A phenylalanine on one of the target's helices sits at the heart of this site, with aliphatic side chains from nearby strands and helices around it. The target is a KilA-N domain-containing protein from Enterobacterales, possibly just one domain of it, and the binder is a 68-residue minibinder that meets it with two helices.

Target sequence: MANHVMGYGAPKNHSHLAIEGIFVRRDAAGRFCLNDFQRAAGGEERHNPNRWLRSEMAAQLITELTPDMAFAPVDVVRGGINPGTYACKELVYAYAMWISAAFNLKVIRTFDAVQNTMTTLTSDRIQAGVDLSPGLDTT

Starting binder: MSDDDDEMFEKVRAFLDRLQRILDNFMKRKPPSEDDDPELRRTVKRQRRFIKFMMKFMEAARKEDEED

The two are predicted to dock like this:
Amino acid sequence: MANHVMGYGAPKNHSHLAIEGIFVRRDAAGRFCLNDFQRAAGGEERHNPNRWLRSEMAAQLITELTPDMAFAPVDVVRGGINPGTYACKELVYAYAMWISAAFNLKVIRTFDAVQNTMTTLTSDRIQAGVDLSPGLDTT
Amino acid sequence: MSDDDDEMFEKVRAFLDRLQRILDNFMKRKPPSEDDDPELRRTVKRQRRFIKFMMKFMEAARKEDEED
């Protein structure tokens, strides 16, 4: 029996991606493991994909993506060899932006404290026009 | 390939590229003291690596779509 093919040629075409020394795992549908992106971002628990999945933005994206896809846009795998949260590429992009958003604000504030105070003031005028539309009137 | 996929890809890439440039400029600056913000510099280094990782992922994922 010629076993040299059986050891790997197992049933799928989805190869894992090795990027910058990190393997990005894939499931049979070709979705990508968000936990590998969490690890690439530093492995912080506040970036747990389950926290992101509870956000309103993630829920809206999943709802909009679901009719157009042959597989669910996300699948949470709890056991077996590769547990994790597996998501289509659009959800990977949204997850990466979510990780980066809190970091962006911290960096902007550091720059603003030193050099970009005028940028913050300009943004505050624009945002204050929007943000002062209200909900928070007179107590 | 739909126009929506290209538009999302380009917006995300433009965002990550801009963030990369901001972080590169932060690392070029001589801080008043690294002792004042060693944790911030470490965090900036991690974020820069994550962005590089993401940009390479986006190119790989786009290439895979083109093969369909």
């Amino acid at each position: 029996m010629a076993n040299h093919v059986m050891g790997y040629g197992a049933p799928k075409n989805h190869s894992h991606l090795a990027i910058e020394g990190i393997f990005v795992r894939r499931d049979a549908a070709g979705r990508f493991c968000l936990n590998d992106f969490q690890r690439a971002a530093g492995g912080e628990e506040r970036h747990n994909p389950n926290r992101w999945l509870r956000s309103e933005m993630a829920a809206q994206l999943i709802t909009e993506l679901t009719p157009d896809m042959a597989f669910a846009p996300v699948d949470v795998v709890r056991g077996g060899i590769n547990p994790g949260t597996y998501a289509c590429k659009e959800l990977v992009y949204a997850y990466a932006m979510w990780i980066s958003a809190a970091f962006n604000l911290k960096v902007i504030r550091t720059f603003d404290a030193v050099q970009n105070t005028m940028t913050t003031l300009t943004s505050d005028r624009i945002q204050a026009g929007v943000d002062l539309s209200p909900g928070l009137d007179t107590t | 390939m739909s126009d929506d996929d290209d538009e999302m890809f380009e917006k995300v890439r433009a965002f990550l590229d801009r963030l990369q440039r901001i972080l590169d400029n932060f690392m070029k600056r001589k801080p008043p003291s690294e002792d004042d913000d060693p944790e911030l510099r470490r965090t900036v280094k991690r974020q820069r690596r994550f962005i590089k990782f993401m940009m390479k992922f986006m190119e790989a994922a786009r290439k895979e779509d083109e093969e369909d």

All structures and binding effects here are computed predictions, with no experimental measurements behind them. The central phenylalanine is target Phe37. Mutations are always in the binder, and each candidate is made from the best design so far, the working design.

## Candidate 1

F15Y changes a ring resting on target Met97 and Ser100, L19Q a leucine against target Asn104, and D65E the salt-bridge partner of target Lys89. Together they strongly disfavor predicted binding, and no reliable pose emerges. Added polarity on helix 1 may be costly, though no single mutation can be blamed.

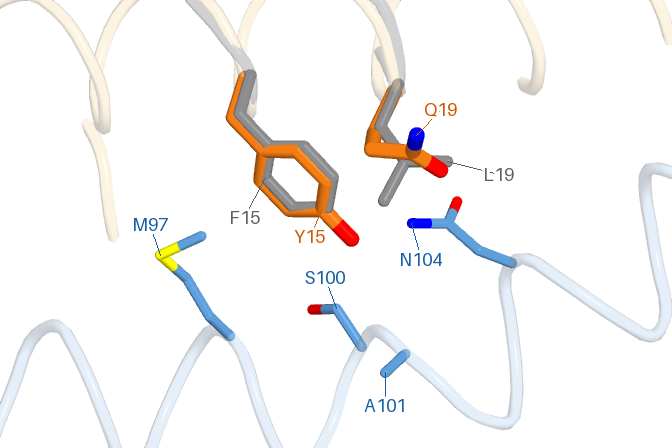
F15Y and L19Q overlaid on the earlier pose, with old side chains gray, new ones orange, and target Met97, Ser100, Ala101 and Asn104 blue. Only one of the repeated predictions is pictured each time, with dashes for its possible hydrogen bonds; a bond that most other predictions lack is treated as absent in the text.

## Candidate 2

D5V removes a negative charge near target Glu90, and L40F enlarges a leucine touching target Thr110. The predicted effect on binding is neutral, so neither is kept. Val5 lies against Glu90 and Phe40 also reaches target Lys106 and Val107, but the extra contact brings no evident benefit.

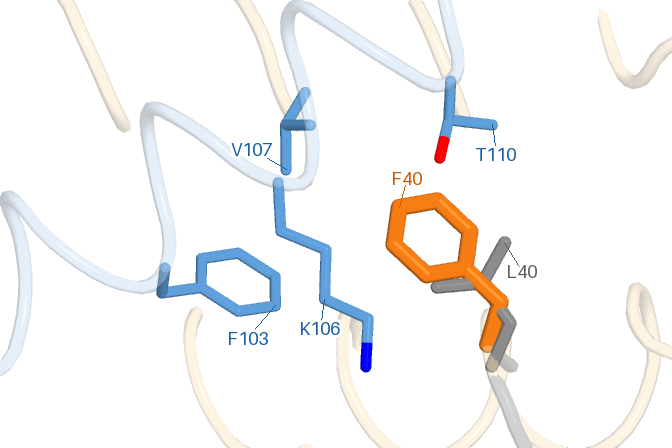
L40F beside target Phe103, Lys106, Val107 and Thr110.

## Candidate 3

F15H alters the ring on target Met97 and Ser100, while E64Q neutralizes the partner of target Arg26. In silico, the pair should lower affinity sharply. The binder cannot be placed with confidence. A polar ring may suit the methionine poorly, and the missing charge could also matter.

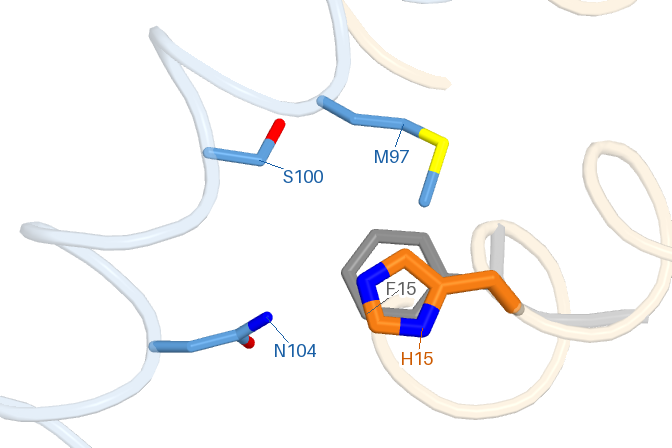
F15H overlaid on the earlier pose, near target Met97, Ser100 and Asn104.

## Candidate 4

Here F26L, F50V and F53W are examined. Binder Phe26 touches target Phe111, Phe50 covers target Phe37, Ala40, Ala41, Ala96 and Ile99, and Phe53 sits among target Ile19, Ile22, Val24 and Phe37. Predicted binding is greatly diminished, with no dependable pose. Valine may leave a gap, while tryptophan may crowd its pocket.

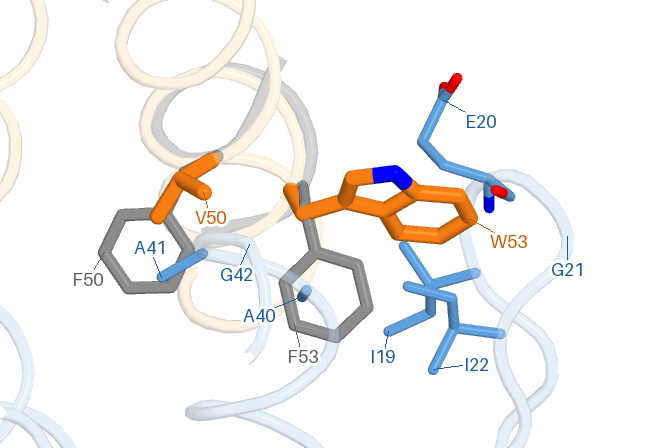
F53W and F50V overlaid on the earlier pose, near target Ile19, Ile22, Ala40 and Ala41.

## Candidate 5

R29Q replaces an arginine that touches target Phe111 and hydrogen-bonds to Gln115. L40F returns beside target Thr110, and T43D changes a threonine on target Phe103. This variant improves predicted binding and becomes the working design.

Gln29 makes no lasting contact, Phe40 rests on target Val107, and Asp43 stays on Phe103, close to the like charge of target Glu44. Binder Phe15 also reaches target Ala101. These contacts do not readily explain the gain.

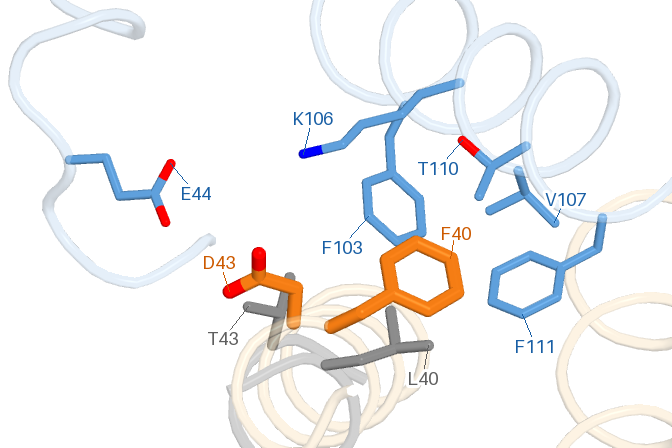
L40F and T43D among target Glu44, Phe103, Lys106, Val107 and Thr110.

## Candidate 6

D43N neutralizes the aspartate near target Glu44 and Phe103. K56P replaces a lysine that lies along target Ile19 and pairs with Glu20. The combination heavily disfavors binding in the model, leaving the pose uncertain. Proline is the likelier cause, since it removes a salt bridge and tends to disrupt a helix.

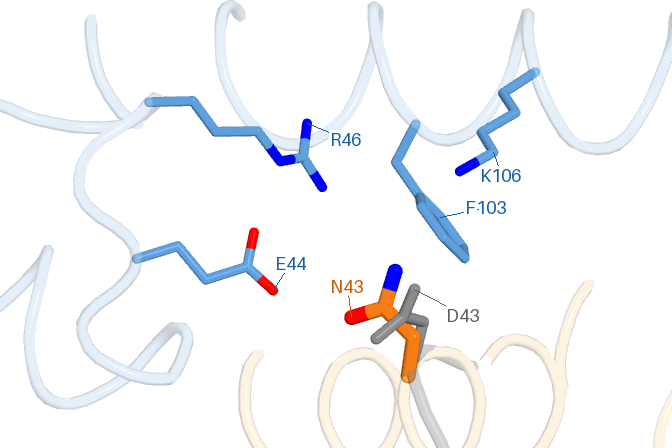
D43N overlaid on the earlier pose, near target Glu44, Phe103 and Lys106.

## Candidate 7

F26Y adds a hydroxyl to the ring on target Phe111, and E67D shortens a residue with no regular target contact. F57R replaces a ring enclosed by target Leu17, Ile19, Phe32, Phe37, Val92 and Tyr93. The computed effect on binding is strongly negative, and no convincing complex forms. Burying a charge in that hydrophobic pocket is probably the main cost.

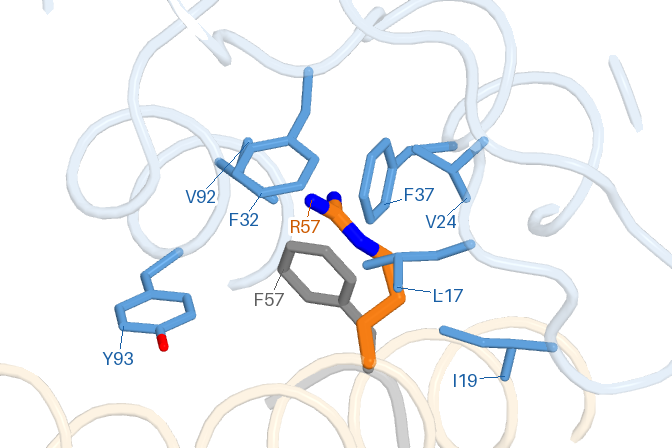
F57R overlaid on the earlier pose, among target Leu17, Ile19, Phe32, Phe37, Val92 and Tyr93.

## Candidate 8

I51V, M58V and A61V put valines along helix 2. Binder Ile51 grazes target Ser100, Met58 rests on target Tyr93, and Ala61 just reaches target Lys89 and Tyr93. In silico, they should leave affinity about the same, and they are not retained. Val51 loses contact, Val58 keeps Tyr93 and Val61 meets Lys89, so small gains and losses may cancel.

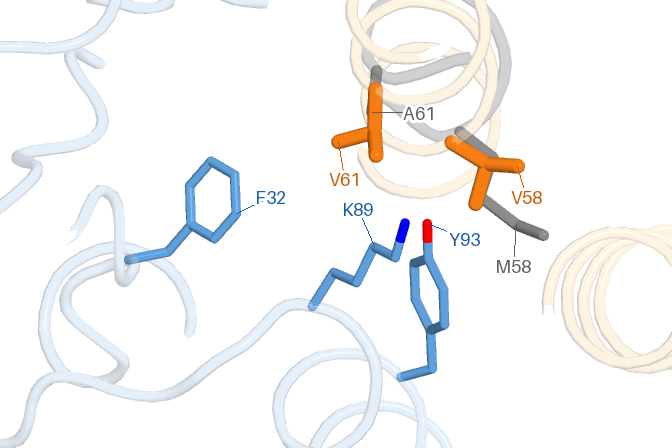
A61V and M58V beside target Phe32, Lys89 and Tyr93.

## Candidate 9

Next come F26L, F40R and D65P, at residues that engage target Phe111, Val107 and Lys89 respectively. Modelled binding is much diminished. The binder shifts: Leu26 only brushes target Leu105, Arg40 and Pro65 lose the target, and helix 1 slips off target Met97. Giving up two aromatics and a salt bridge at once may loosen both ends of the interface.

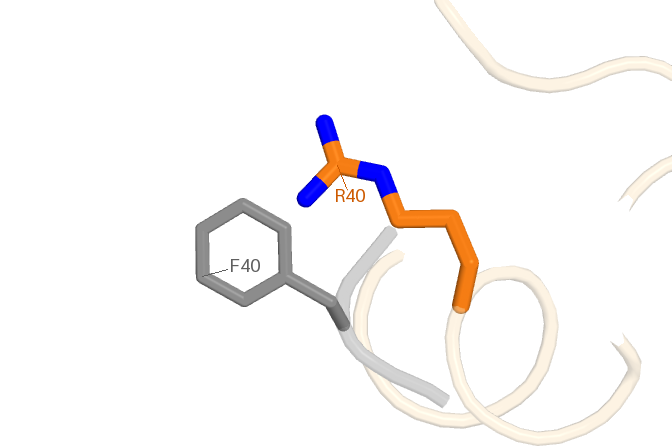
F40R with the old binder overlaid on the new pose, and no target residue near enough to draw.

## Candidate 10

M58E puts an acid in place of the methionine on target Tyr93, and D65L removes the partner of target Lys89. The variant reduces predicted binding and is dropped. Glu58 still lies on Tyr93, Leu65 hardly reaches Lys89, and binder Val12 loses target Met97. A carboxylate may be a poor match for the tyrosine ring.

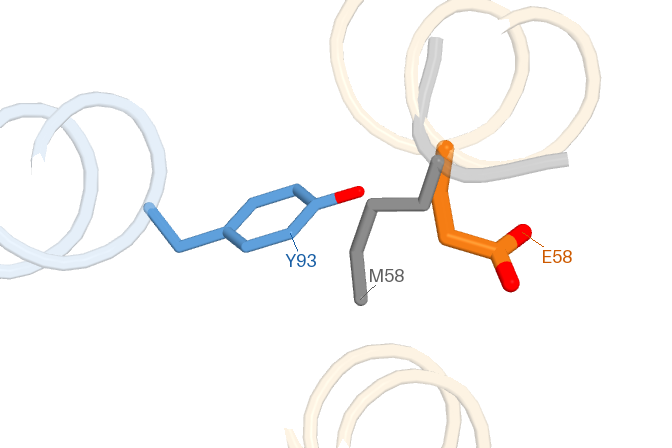
M58E against target Tyr93.

## Candidate 11

L23F enlarges a leucine on target Phe103 and Val107, F57I changes the ring in the pocket by target Phe32 and Phe37, and E64K reverses the charge facing target Arg26. These strongly disfavor computed binding, and no pose can be trusted. Isoleucine may fill the pocket badly despite being hydrophobic, and lysine should repel the arginine.

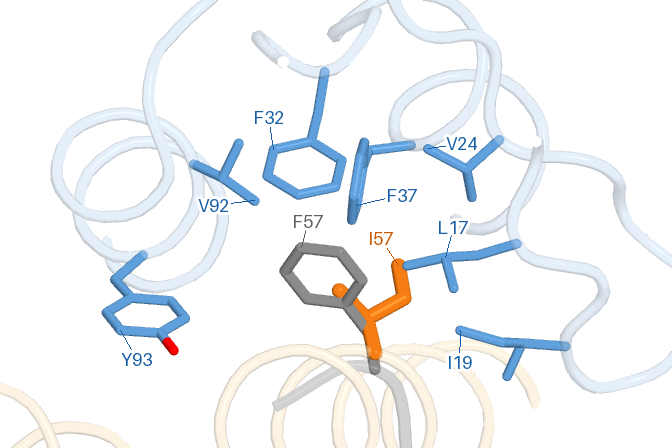
F57I overlaid on the earlier pose, among target Leu17, Phe32, Phe37 and Val92.

## Candidate 12

F50I and F57H replace rings on either side of target Phe37, while K56R keeps a positive charge by target Glu20. The predicted effect on binding is severely negative, with the binder's position unresolved. The smaller side chains probably leave the hydrophobic core of the site poorly covered.

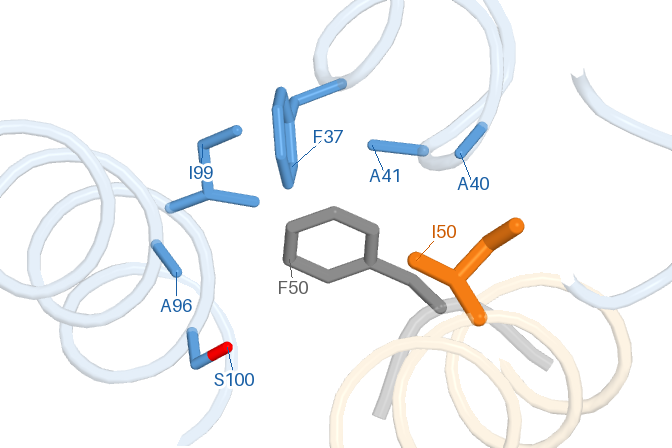
F50I overlaid on the earlier pose, near target Phe37, Ala40, Ala96 and Ile99.

## Candidate 13

V12L enlarges a valine on target Tyr93 and Met97, F15M changes the ring on target Met97, Ser100 and Ala101, and R46M removes the salt bridge to target Glu44. In silico, affinity should barely change, so the working design stands.

The pose shifts, with Leu12 adding target Ala96, Met15 keeping the ring's partners and Met46 skimming target Ala40 to Gly42. Position 15 seems to need nonpolar character more than a ring.

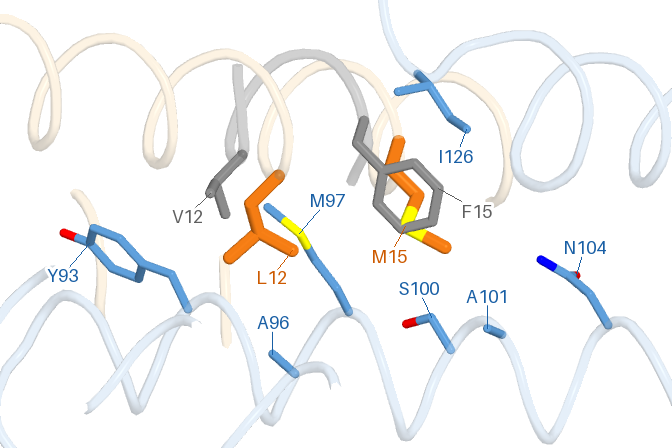
F15M and V12L near target Tyr93, Ala96, Met97, Ser100 and Ala101.

## Candidate 14

F26Y, at the ring on target Phe111, is now paired with A61V, at the alanine just short of target Lys89 and Tyr93. Predicted binding is enhanced, and both enter the working design.

Tyr26 keeps Phe111, while Val61 settles against target Phe32 and Lys89, plausibly extending the hydrophobic patch around binder Phe57. Neither mutation is tested alone, so the credit is shared. The result does suggest that F26Y was not the main problem in candidate 7.

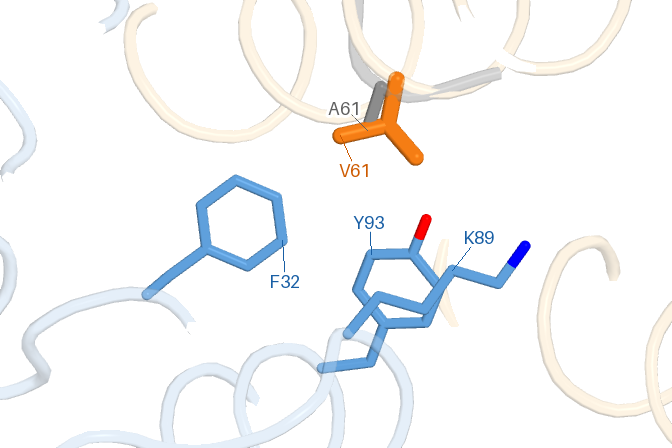
A61V beside target Phe32, Lys89 and Tyr93.

## Candidate 15

F53V shrinks the ring by target Ile19, Ile22 and Val24, F57Y adds a hydroxyl in the pocket by target Phe32, and E64K alters the partner of target Arg26. The variant greatly reduces modelled binding and yields no credible pose. A cavity, a buried hydroxyl and charge repulsion could each contribute.

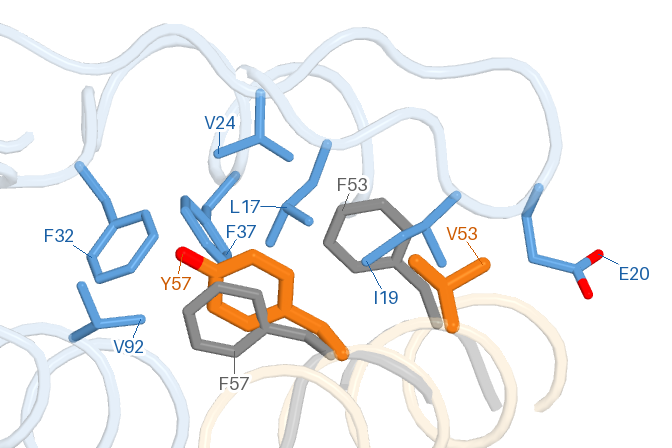
F57Y and F53V overlaid on the earlier pose, near target Leu17, Ile19, Val24, Phe32 and Phe37.

## Candidate 16

D5S removes the acid near target Glu90, F50W enlarges the ring on target Ala40, Ala41, Ala96 and Ile99, and D65L removes the salt bridge to target Lys89. Their influence on predicted binding is neutral, and none is carried forward.

Ser5 hydrogen-bonds to Glu90 and Leu65 lies along Lys89. Trp50 adds target Phe37 and a hydrogen bond to Ser100, while binder Gln47 loses its own bond to that serine. Position 50 evidently has room for a larger ring, and the Asp65 salt bridge looks dispensable in this setting.

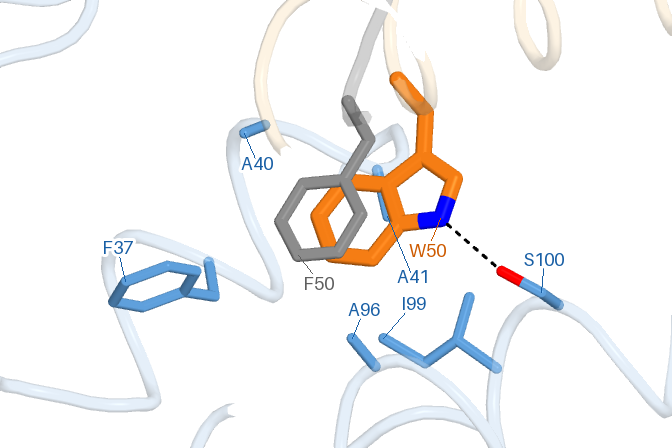
F50W among target Phe37, Ala40, Ala96, Ile99 and Ser100.

## Candidate 17

R46L removes the partner of target Glu44, F53N replaces the ring amid target Ile19, Ile22, Val24 and Phe37, and V61M lengthens the valine on target Phe32 and Lys89. The computed effect on binding is strongly negative, and the pose becomes unreliable. Since losing binder Arg46 was tolerated in candidate 13, a small polar amide in the hydrophobic pocket is the leading suspect.

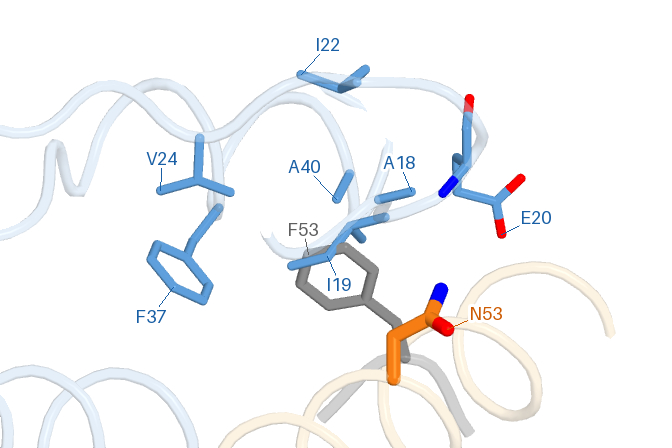
F53N overlaid on the earlier pose, near target Ile19, Ile22, Val24 and Phe37.

## Candidate 18

V12M changes the valine on target Met97, and F50M the ring over target Ala40, Ala41, Ala96 and Ile99. In silico, they should lower affinity substantially. No well-defined complex results. Position 12 has already accepted leucine, so the likelier explanation is that flexible methionine cannot replace a broad, flat ring at 50.

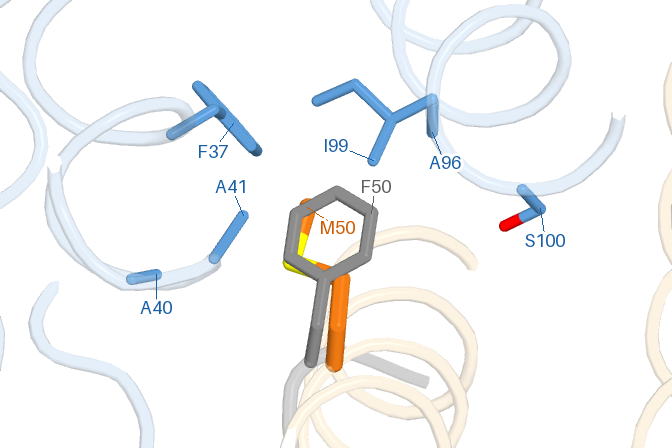
F50M overlaid on the earlier pose, near target Phe37, Ala40, Ala96 and Ile99.

## Candidate 19

Here L16F, L19E and R48L are examined. Binder Leu16 grazes target Ser100, Leu19 rests on target Ser100 and Asn104, and Arg48 has no consistent target contact. Predicted binding is enhanced, and all three are kept.

Phe16 reaches target Ala96 and Met97, Glu19 only brushes Asn104, and Leu48 stays clear of the target. Binder Asp5 gains a salt bridge to target Lys89. The new ring is a plausible contributor, though it is not isolated. Tolerance of Glu19 also points toward F15Y rather than L19Q in candidate 1.

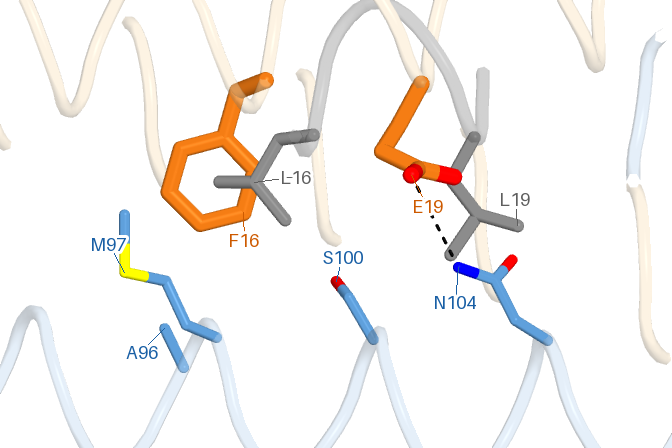
L19E and L16F near target Ala96, Met97, Ser100 and Asn104.

## What the target wants

Candidate 19 is the best design overall, with a confidently modelled interface and far better predicted binding than the start. It carries L16F, L19E, F26Y, R29Q, L40F, T43D, R48L and A61V.

Final binder: MSDDDDEMFEKVRAFFDREQRILDNYMKQKPPSEDDDPEFRRDVKRQLRFIKFMMKFMEAVRKEDEED

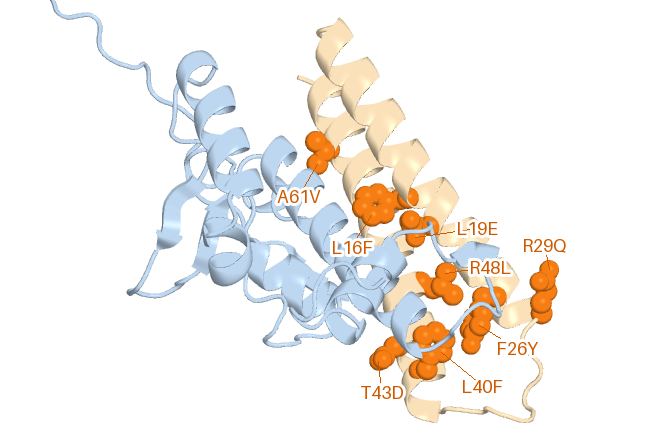
The final complex, with the target pale blue, the binder pale orange and side chains that differ from the start as orange spheres.

The predictions favor an aromatic row on helix 2, at binder positions 50, 53 and 57, covering the hydrophobic surface around target Phe37. Position 50 accepts phenylalanine or tryptophan, whereas every candidate changing Phe53 or Phe57 fares far worse, although always with other mutations present.

Around that core, they favor nonpolar residues at binder 12, 15 and 16 against target Met97, valine at 61 against target Phe32, and rings at 26 and 40 against target Phe111 and Val107. At the rim, the best design pairs binder Lys56 with target Glu20 and binder Glu64 with target Arg26, while the charges at binder 5, 46 and 65 appear more negotiable.

The models argue against small or polar replacements in the aromatic row, polar rings at 15, loss of the acid at 64, and proline in helix 2.